User: I'm studying a 76-residue minibinder against an O-methyltransferase from Nostoc, or perhaps one domain of it. How does the starting design sit?
Target sequence: MATYPIVSNPSLVQQAESLATQLEFTQFSLPEVGRLLHVLTSHITQGQIGEIGSGCGVGAAWIVSALQPNSTFITIESDRDRAKVVQQLFADKSNVRALQGDWRDLLTYAPFDLLFADGGKAKLTEPQTLITALKPGGYFISGSNLRIRWL
Starting design: SEEELEELYEKFLKMDLEELKEFFKDAKLGEGVEIEVGEGKETVKISKDVPPETREKAIQIVIAYLLAQLEKKKQQ

Predicted complex (target, then binder):
Amino acid sequence: MATYPIVSNPSLVQQAESLATQLEFTQFSLPEVGRLLHVLTSHITQGQIGEIGSGCGVGAAWIVSALQPNSTFITIESDRDRAKVVQQLFADKSNVRALQGDWRDLLTYAPFDLLFADGGKAKLTEPQTLITALKPGGYFISGSNLRIRWL
Amino acid sequence: SEEELEELYEKFLKMDLEELKEFFKDAKLGEGVEIEVGEGKETVKISKDVPPETREKAIQIVIAYLLAQLEKKKQQ
């Protein structure tokens, strides 16, 4: 039961939430979505995980807290200030890449075992493109319209 | 709640695939929630228009299911 959800929020998640609150970026992933990301990530022992829309790093912190040593995580944020915050938050993680740029830049790292998009806005205008960026058996998760797609 | 999550987890640990499929067919989670499971292929769709407590409950059920599947896999 190593990743059983009755455990308190990981310390990295608490750190990211505190930082987001200090910077008044309070629109971040709901805890239940974060726990889902954590469970799926913990199962990926040698794979690649992507996030579109890093925000202040709360969703990323859920993922990084479960990230296996032989897996990689790439997150991208278009807002310069938020991207810098996320880059600093994960600066000591060699298997994490925090990018500043257009969400399409993330696709150069395809395919993904898990792809998370914080849903809703123009950066999700091509959801079929996101699905084709998945490996067979990969999961796509949209934050505000929760969607999990097949393998 | 954590208690509900643990109860679901223990229940799912004891179910085979056919029982799991029947559970999700019978679950009646409400309009805008679709959950289908099977052999490492999961389809979950939750509309943004469902009540927040429905979304939370649906995700909780999915988490319990995934945790149980992970535990079963470790025991193979």
């Amino acid at each position: 039961m190593a990743t059983y959800p009755i455990v308190s929020n990981p310390s990295l998640v608490q750190q990211a939430e505190s930082l987001a609150t200090q910077l008044e970026f309070t629109q971040f992933s709901l805890p239940e979505v974060g726990r889902l990301l954590h469970v799926l990530t913990s199962h990926i022992t040698q794979g690649q995980i992507g996030e579109i829309g890093s925000g202040c790093g709360v969703g990323a912190a859920w993922i990084v807290s479960a990230l296996q040593p032989n897996s990689t995580f790439i997150t991208i944020e278009s807002d310069r200030d938020r991207a810098k915050v996320v880059q600093q938050l994960f600066a000591d993680k060699s298997n994490v890449r925090a990018l500043q740029g257009d969400w399409r830049d993330l696709l150069t790292y395809a395919p993904f075992d898990l792809l998370f998009a914080d849903g809703g806005k123009a950066k999700l205008t091509e959801p079929q493109t996101l699905i084709t960026a998945l490996k067979p058996g990969g999961y796509f998760i949209s934050g505000s319209n929760l969607r999990i797609r097949w393998l | 709640s954590e208690e509900e999550l643990e109860e679901l987890y223990e229940k799912f640990l004891k179910m085979d695939l056919e029982e799991l499929k029947e559970f999700f067919k019978d679950a009646k989670l409400g309009e805008g929630v679709e959950i289908e499971v099977g052999e490492g292929k999961e389809t979950v769709k939750i509309s943004k228009d469902v009540p927040p407590e429905t979304r939370e409950k649906a995700i909780q059920i999915v988490i319990a299911y995934l945790l149980a599947q992970l535990e079963k896999k470790k025991q193979q």

Model: Every pose and binding effect discussed here is computed, not measured, so whether any design really binds is unknown. The binder covers three parts of the target: the N-terminal loop, the helix from E32 to H43, and the strand from L146 to W150. Binder strand 2 lines up with that target strand, with backbone H-bonds from V44 to I148 and from I46 to L146. Just beyond it, K48 makes a backbone H-bond to target N145. Binder helix 3 lies along the target helix: I59 meets E32 (and L146), I63 meets R35 and L36, L66 meets L40, L67 meets V39 and loop residue Y4, and L70 meets H43. Binder helix 1 reaches the loop, with E2 against I6 and Y9 against M1.

User: Take a candidate with E2Y in helix 1, I46Y in strand 2 and I63F in helix 3. How does it compare with the parent, meaning the best design so far?

Model: It is far less likely to bind, by the model, so the parent stays. In the parent, E2 rests on target I6, I46 pairs with L146, and I63 fills space beside R35 and L36. The candidate's pose is too uncertain to show what replaces those contacts. All three edits bring in a large aromatic ring, so crowding is a plausible cause, but the edits can't be told apart.

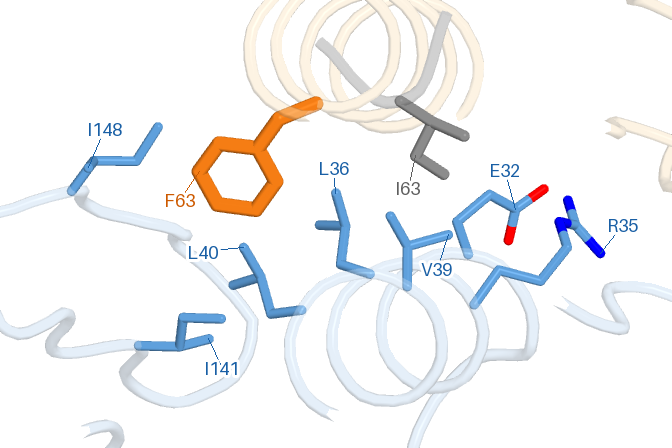
I63F beside target residues R35, L36, V39 and L40, with the old side chain in gray, the new one in orange and the target's residues in blue. Only one of the repeated predictions is pictured each time, with dashes for its possible hydrogen bonds; only those that persist from model to model count as bonds in the text.

User: What about E2L, E42I and V62W together? Position 42 is in strand 2, and 62 is in helix 3.

Model: Predicted affinity is lower, and the parent is kept. E42 only grazes Y139, I148, R149 and W150 on the target, while V62 grazes L36 and I148. E2 has its contact with I6. The model gives no dependable pose for the new side chains. Tryptophan is much larger than valine and may not fit at 62, but that is a guess about one edit of three.

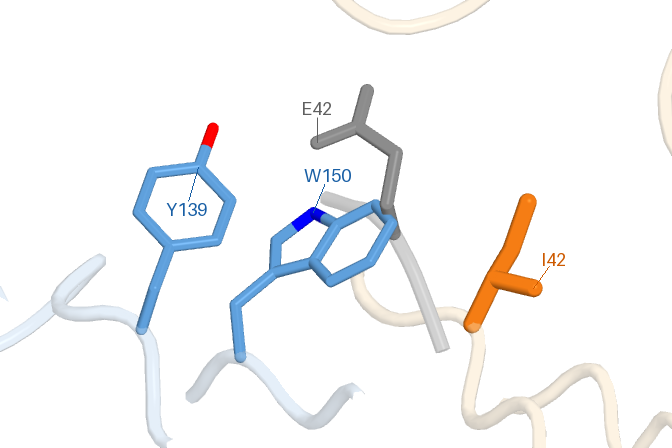
E42I near target residues Y139 and W150.

User: The next candidate makes smaller swaps: L5V in helix 1, K48R in the loop and I63V in helix 3.

Model: By the model it is less likely to bind, and the parent stands. L5 has no lasting contact to lose here. K48 holds target N145 through its backbone and also rests on it, and I63 covers R35 and L36. Valine is shorter than isoleucine, so it may fill the space at 63 less well. With the pose unclear and three edits made together, that remains tentative.

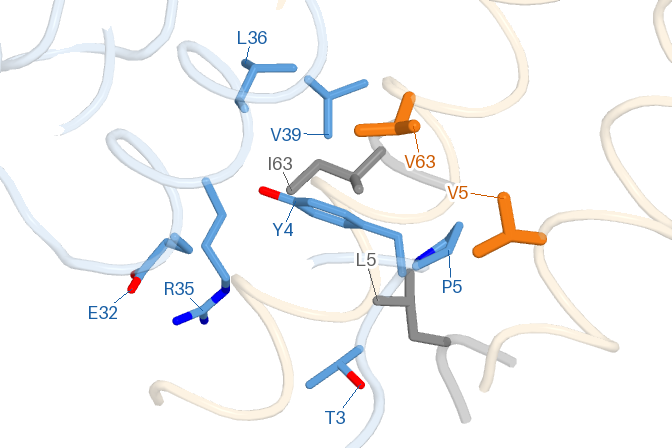
I63V and L5V, with target residues Y4, P5, R35, L36 and V39.

User: And E39D in a loop, with I59Y and L66M in helix 3?

Model: Predicted affinity is about the same, so the parent is not replaced. Position 39 has no steady contact before or after. Y59 keeps E32 and adds V33 but gives up L146. M66 moves from L40 to Y139. Elsewhere E42 gains I148, while I63 loses R35. Both helix edits keep a sizeable, largely nonpolar side chain, which may be why so little changes overall.

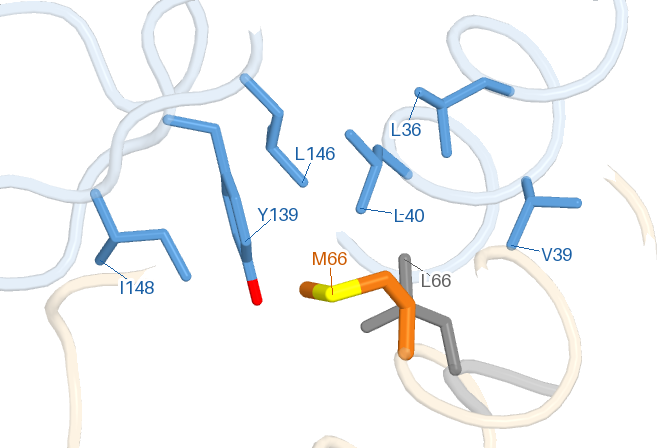
L66M near target residues L40, Y139, L146 and I148.

User: Try V44W in strand 2 with E71I in helix 3.

Model: This candidate is less likely to bind, by the model, and the parent remains. V44 both pairs with target I148 through the backbone and packs against it; W44 keeps the packing but loses the H-bond. E71 merely brushes M1, and I71 has no steady contact. V62 gains I148 and Q69 gains W150, yet I63 loses R35. Tryptophan's bulk may disturb the strand pairing, though E71I could also contribute.

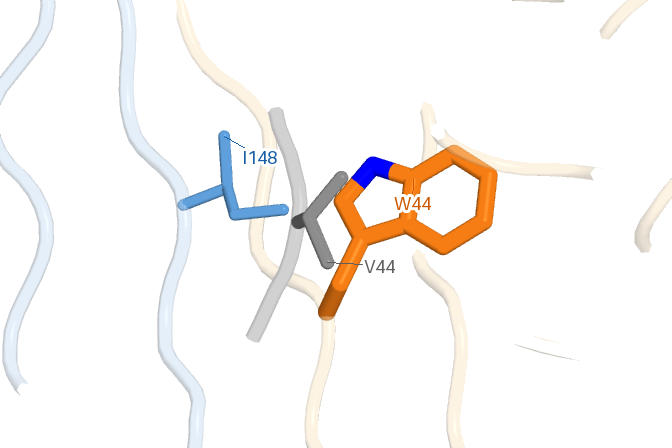
V44W against target residue I148.

User: Now E6Q in helix 1 and L67Q in helix 3.

Model: Predicted affinity increases, so both edits are carried forward into a new parent. E6 has no steady contact, whereas the side chain of Q6 H-bonds to the backbone of target A2 and Y4 and rests on T3. Q67 keeps L67's contacts with Y4 and V39 and adds P5. Around them, L5 gains Y4, and Y9 trades M1 for T3 and P5. A neutral, polar side chain probably suits the exposed backbone of this loop, but the gain can't be divided between the two edits.

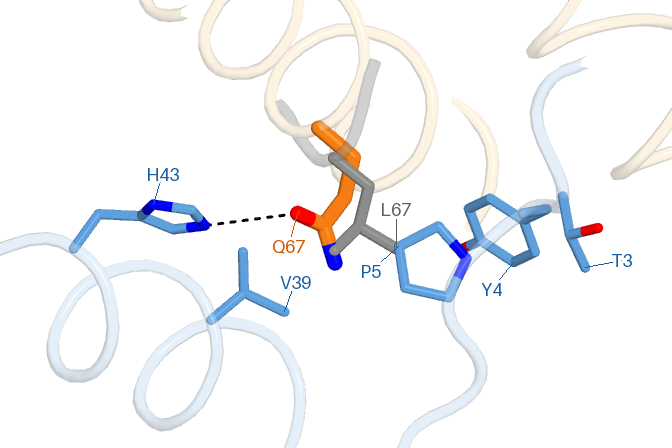
L67Q with target residues Y4, P5, V39 and H43.

User: On that new parent, what do E10M in helix 1 and A64P in helix 3 do?

Model: Predicted affinity drops by a large margin, and the parent stays. E10 lightly touches M1 and A2 of the target, and A64 sits against Y4. The candidate has no pose worth reading in detail. Proline tends to break or bend helices, so A64P is a likely source of trouble, although E10M is not tested alone.

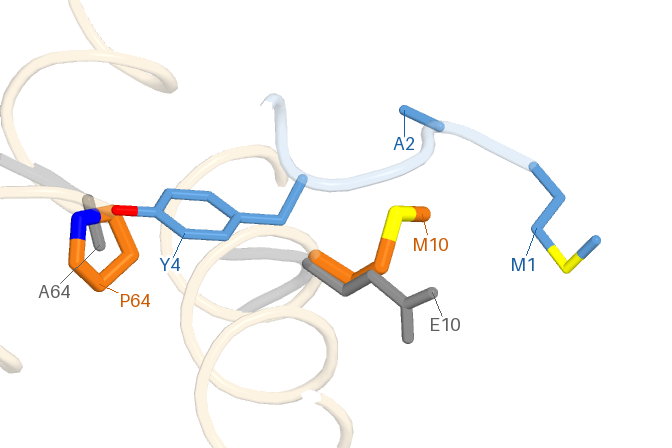
E10M and A64P, laid onto the parent's pose, near target residues M1, A2 and Y4.

User: Next, L5A in helix 1, K48L in the loop and L70Q in helix 3.

Model: Far less likely to bind, by the model; the parent is unchanged. Its L5 covers target Y4, its K48 makes the backbone H-bond to N145, and its L70 packs against H43. No reliable pose shows what becomes of these. Alanine offers much less nonpolar surface than leucine, which may weaken the hold on Y4, but the loss belongs to the three edits jointly.

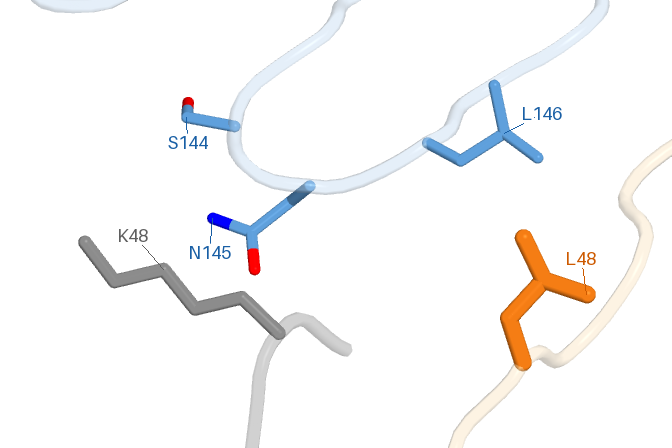
K48L, laid onto the parent's pose, near target residues S144, N145 and L146.

User: How about Q6H in helix 1, V44A in strand 2 and R55I in helix 3?

Model: The model's predicted affinity is lower, and the parent holds. H6 still H-bonds to the backbone of target Y4 and touches T3 and Y4, but it loses the H-bond to A2. A44 no longer pairs with I148 and only skims L146, R147 and I148. R55 lies loosely near several residues including L30 and E32; I55 keeps just a light touch on L30. Removing a positive charge near acidic E32 may hurt, but the edits aren't separated.

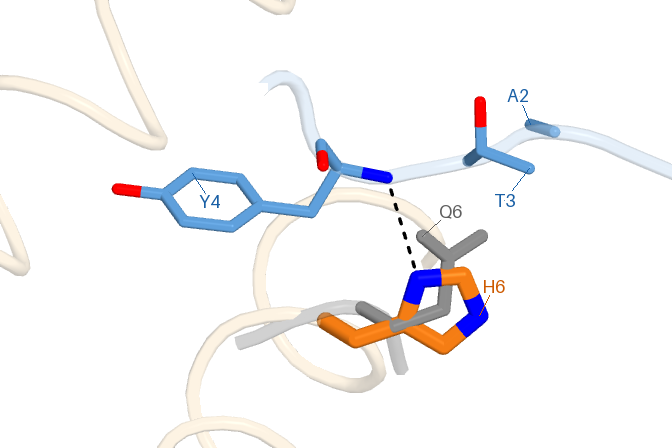
Q6H with target residues A2, T3 and Y4.

User: Consider G40V, in the loop before strand 2, together with E42Q.

Model: Here predicted affinity is much lower, so the parent is retained. G40 makes slight contact with target W150, and E42 does the same with I148, R149 and W150. The model can't place the candidate confidently. Glycine has no side chain, so valine adds bulk and may stiffen the chain at 40. The effect of E42Q can't be isolated.

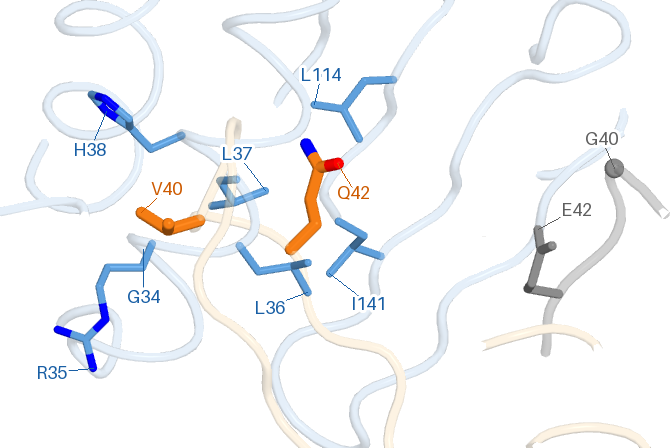
G40V and E42Q, laid onto the parent's pose, with target residues including R35, L36 and I141.

User: What if Y9D in helix 1 comes with K48D in the loop?

Model: It is less likely to bind, by the model, and the parent stays in place. Y9 spreads over A2, T3, Y4 and P5 of the target, while D9 only brushes Y4. Nearby, L5 loses Y4, and Q6 loses both of its H-bonds to the loop. D48 gives up the backbone H-bond to N145, and I63 picks up Y4. Aspartate is small and charged, so it probably can't replace tyrosine's broad aromatic surface, though K48D may share the blame.

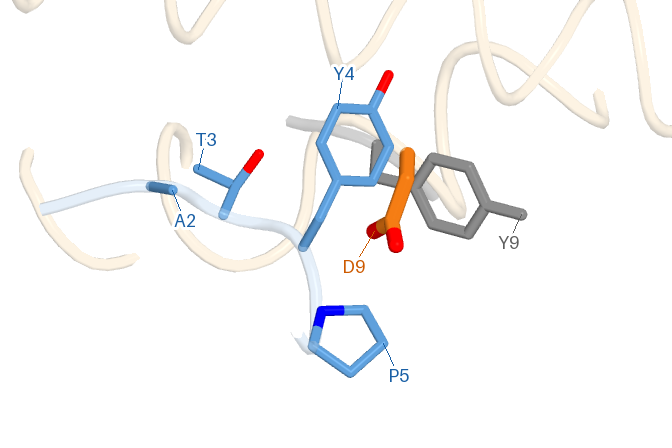
Y9D with target residues A2, T3, Y4 and P5.

User: And Q6E and E10P in helix 1, plus E42S in strand 2?

Model: Predicted affinity decreases, leaving the parent as it was. E6 loses the H-bonds to A2 and Y4 and just grazes T3. P10 keeps only a faint touch on A2. L5 and Y9 both let go of Y4, and Y9 also loses P5. S42 does gain packing against W150, but that doesn't rescue the prediction. Swapping the neutral amide at 6 for a negative charge fits the lost H-bonds, although a proline in the same helix could matter too.

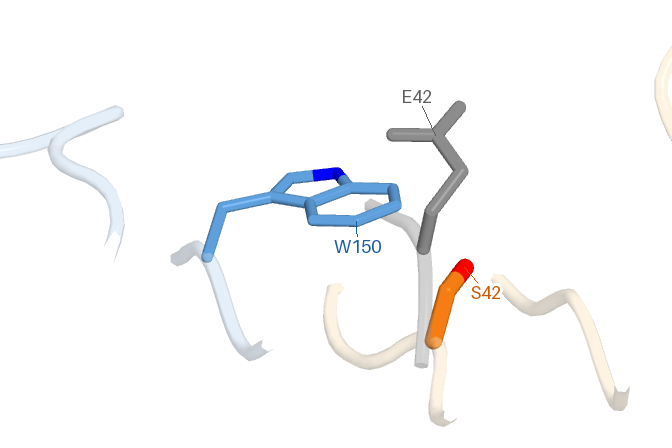
E42S beside target residue W150.

User: Another candidate has Y9W in helix 1, with Q67D and K74Y in helix 3.

Model: By the model, it is far less likely to bind, and the parent is kept. Y9 covers the loop from A2 to P5, Q67 rests on Y4, P5 and V39, and K74 is only loosely near H43. The predicted pose is too unsure to trace the new contacts. Aspartate is shorter than glutamine and charged, so it may serve the mostly nonpolar surroundings of 67 poorly. The other two edits remain possible causes.

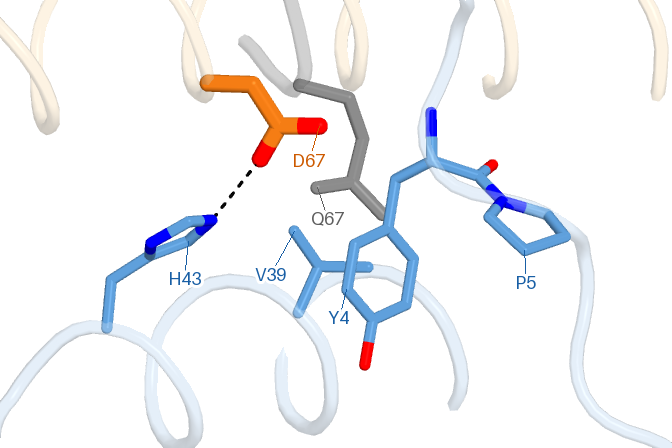
Q67D with target residues Y4, P5, V39 and H43.

User: Three strand 2 edits at once: E42K, K45S and I46L?

Model: A large decrease in predicted affinity follows, and the parent stays. E42 and K45 both touch the target strand lightly, E42 near R149 and K45 near R147, while I46 pairs with L146 and packs against it. The model finds no convincing pose. K42 would put a positive charge near positive R149, which may repel, but any of the three edits could be responsible.

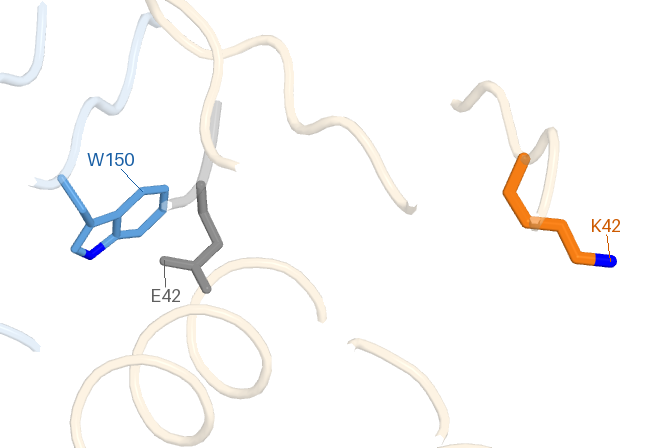
E42K, laid onto the parent's pose, near target residue W150.

User: What happens with Y9R in helix 1 and I46M in strand 2?

Model: The candidate is much less likely to bind, by the model, so the parent goes unchanged. Y9 has its wide contact with the target loop, and I46 its pairing and packing with L146. Neither can be followed into the candidate, whose pose is unclear. Arginine replaces an aromatic ring with a flexible charged chain, a plausible loss at 9, but I46M is changed at the same time.

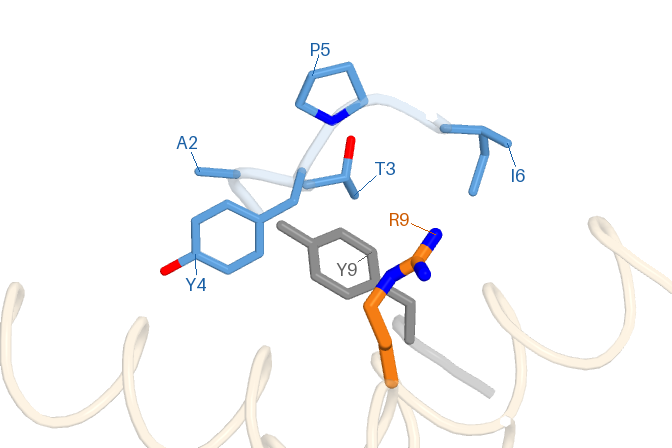
Y9R with target residues A2, T3, Y4 and P5.

User: Now E42V and K45F in strand 2, with Q67L in helix 3.

Model: Predicted affinity is far lower, and the parent remains. The whole pose shifts: V42 pairs with the backbone of G138 and F140 and packs against Y139, G40 pairs with G137, and K41 reaches I131 and L134. F45 rests on R147 and I148. L67 keeps Y4 and V39 but loses P5. Q6 loses both loop H-bonds, and Y9 loses Y4. The new contacts alone don't explain such a drop; the lost polar contacts with the loop may be part of it.

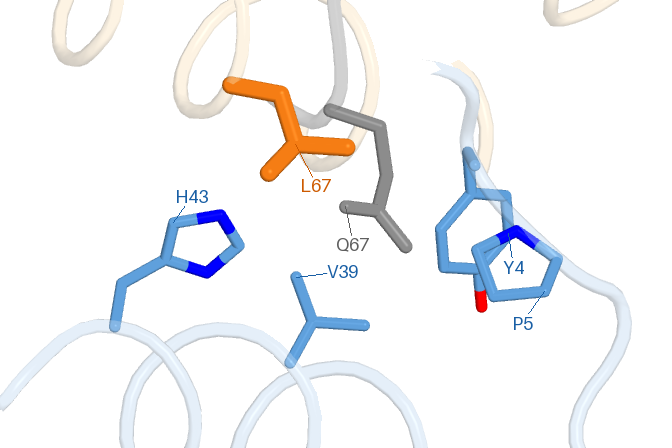
Q67L with target residues Y4, P5, V39 and H43.

User: And E42I and V44A in strand 2, with L70H in helix 3?

Model: Far more likely to bind, by the model: all three edits are carried forward into a new parent. I42 makes a backbone H-bond to target Y139 and packs against it, where E42 has only loose contacts. A44 keeps both the pairing and the packing with I148, and H70 still rests on H43. K41 gains an H-bond from its side chain to the backbone of G137, plus contact with G137 and Y139. Isoleucine's nonpolar side chain probably suits Y139 better than a charged one. Still, E42I and V44A each appear in an earlier, weaker candidate, so the combination earns the credit.

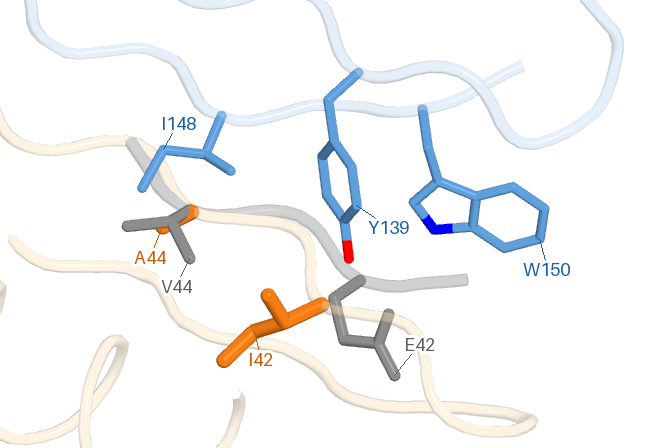
E42I and V44A with target residues Y139, I148 and W150.

User: From this parent, what do A44F and I46M in strand 2 and I63W in helix 3 do?

Model: They greatly reduce predicted affinity, and the parent stays. The pose shifts again. F44 now pairs with L146 instead of I148, and M46 has no steady contact. G40 pairs with W150, and K41 moves onto R149. W63 gains a great deal, with a side-chain H-bond to the backbone of A2 and packing from A2 and Y4 to H43. Y9 gains M1, but L5 loses Y4 and Q6 loses both H-bonds. The large rings probably push the binder out of its register, and the added contacts don't make up for it.

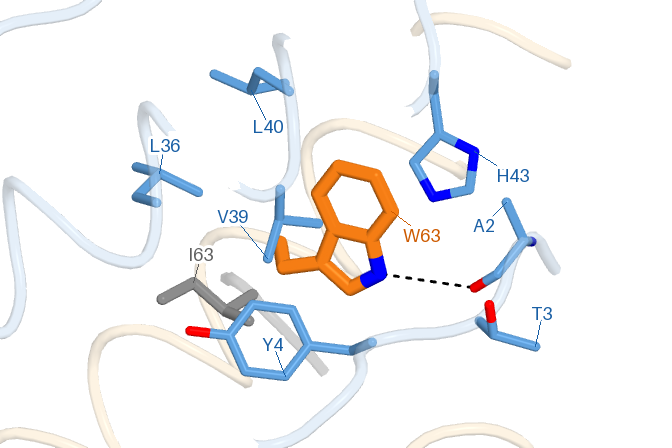
I63W with target residues A2, Y4, L36, V39, L40 and H43.

User: That covers the candidates. Which design is best, and how does it differ from the start?

Model: The parent that gained E42I, V44A and L70H is the best. With E6Q and L67Q already in place, it differs from the start at five positions, and by the model it is far more likely to bind. Its predicted interface is confident, and also shows T43 H-bonded to W150, Q67 to H43, and a salt bridge from R55 to E32.
Best design: SEEELQELYEKFLKMDLEELKEFFKDAKLGEGVEIEVGEGKITAKISKDVPPETREKAIQIVIAYLQAQHEKKKQQ

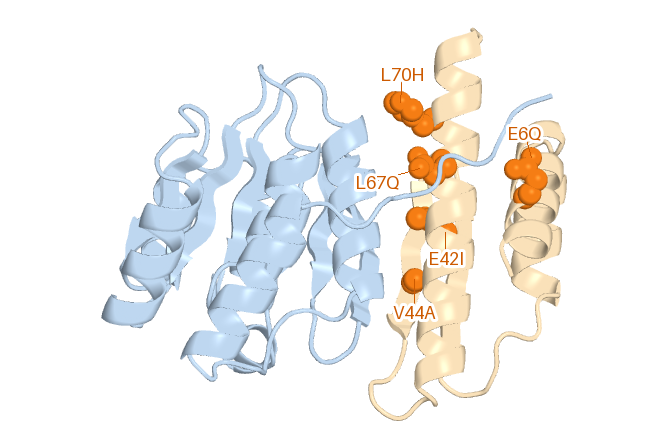
The whole final complex, target in pale blue and binder in pale orange, with the side chains that differ from the start (E6Q, E42I, V44A, L67Q and L70H) as orange spheres.

User: So what does this target want from a binder?

Model: The predictions favor three matched surfaces. At the target's N-terminal loop, they favor a neutral polar side chain at 6: Q6 H-bonds to the backbone of A2 and Y4, histidine keeps only one of those bonds, and glutamate keeps neither. They also favor tyrosine at 9, spread over A2 to P5, and leucine at 5 against Y4. Replacements at 5 and 9 all lose, though always alongside other edits.

Along the target strand, backbone pairing at 44 and 46 matters most. Position 44 seems to want a small or medium nonpolar side chain: alanine works in the best design but also appears in a losing one, while tryptophan and phenylalanine appear only in losing ones. Isoleucine at 46 is worth keeping, since tyrosine, leucine and methionine all come with large predicted losses. Isoleucine at 42 can sit on Y139, but it succeeds only in the right company. K48 is best left alone, for its backbone H-bond to N145.

Against the target helix, I63 fits R35 and L36, and larger or smaller replacements all lose in combination. Glutamine at 67 bridges the helix and loop, histidine or leucine at 70 can rest on H43, and R55 can answer acidic E32. Positions 59 and 66 look more forgiving.

What to avoid, as far as these mixed edits can show, is proline within the binder's helices, bulky rings in its pairing strand, and charge in place of Q6 or Y9. A longer list of contacts is no guarantee either: a shifted pose can gain many and still be predicted to bind far less well.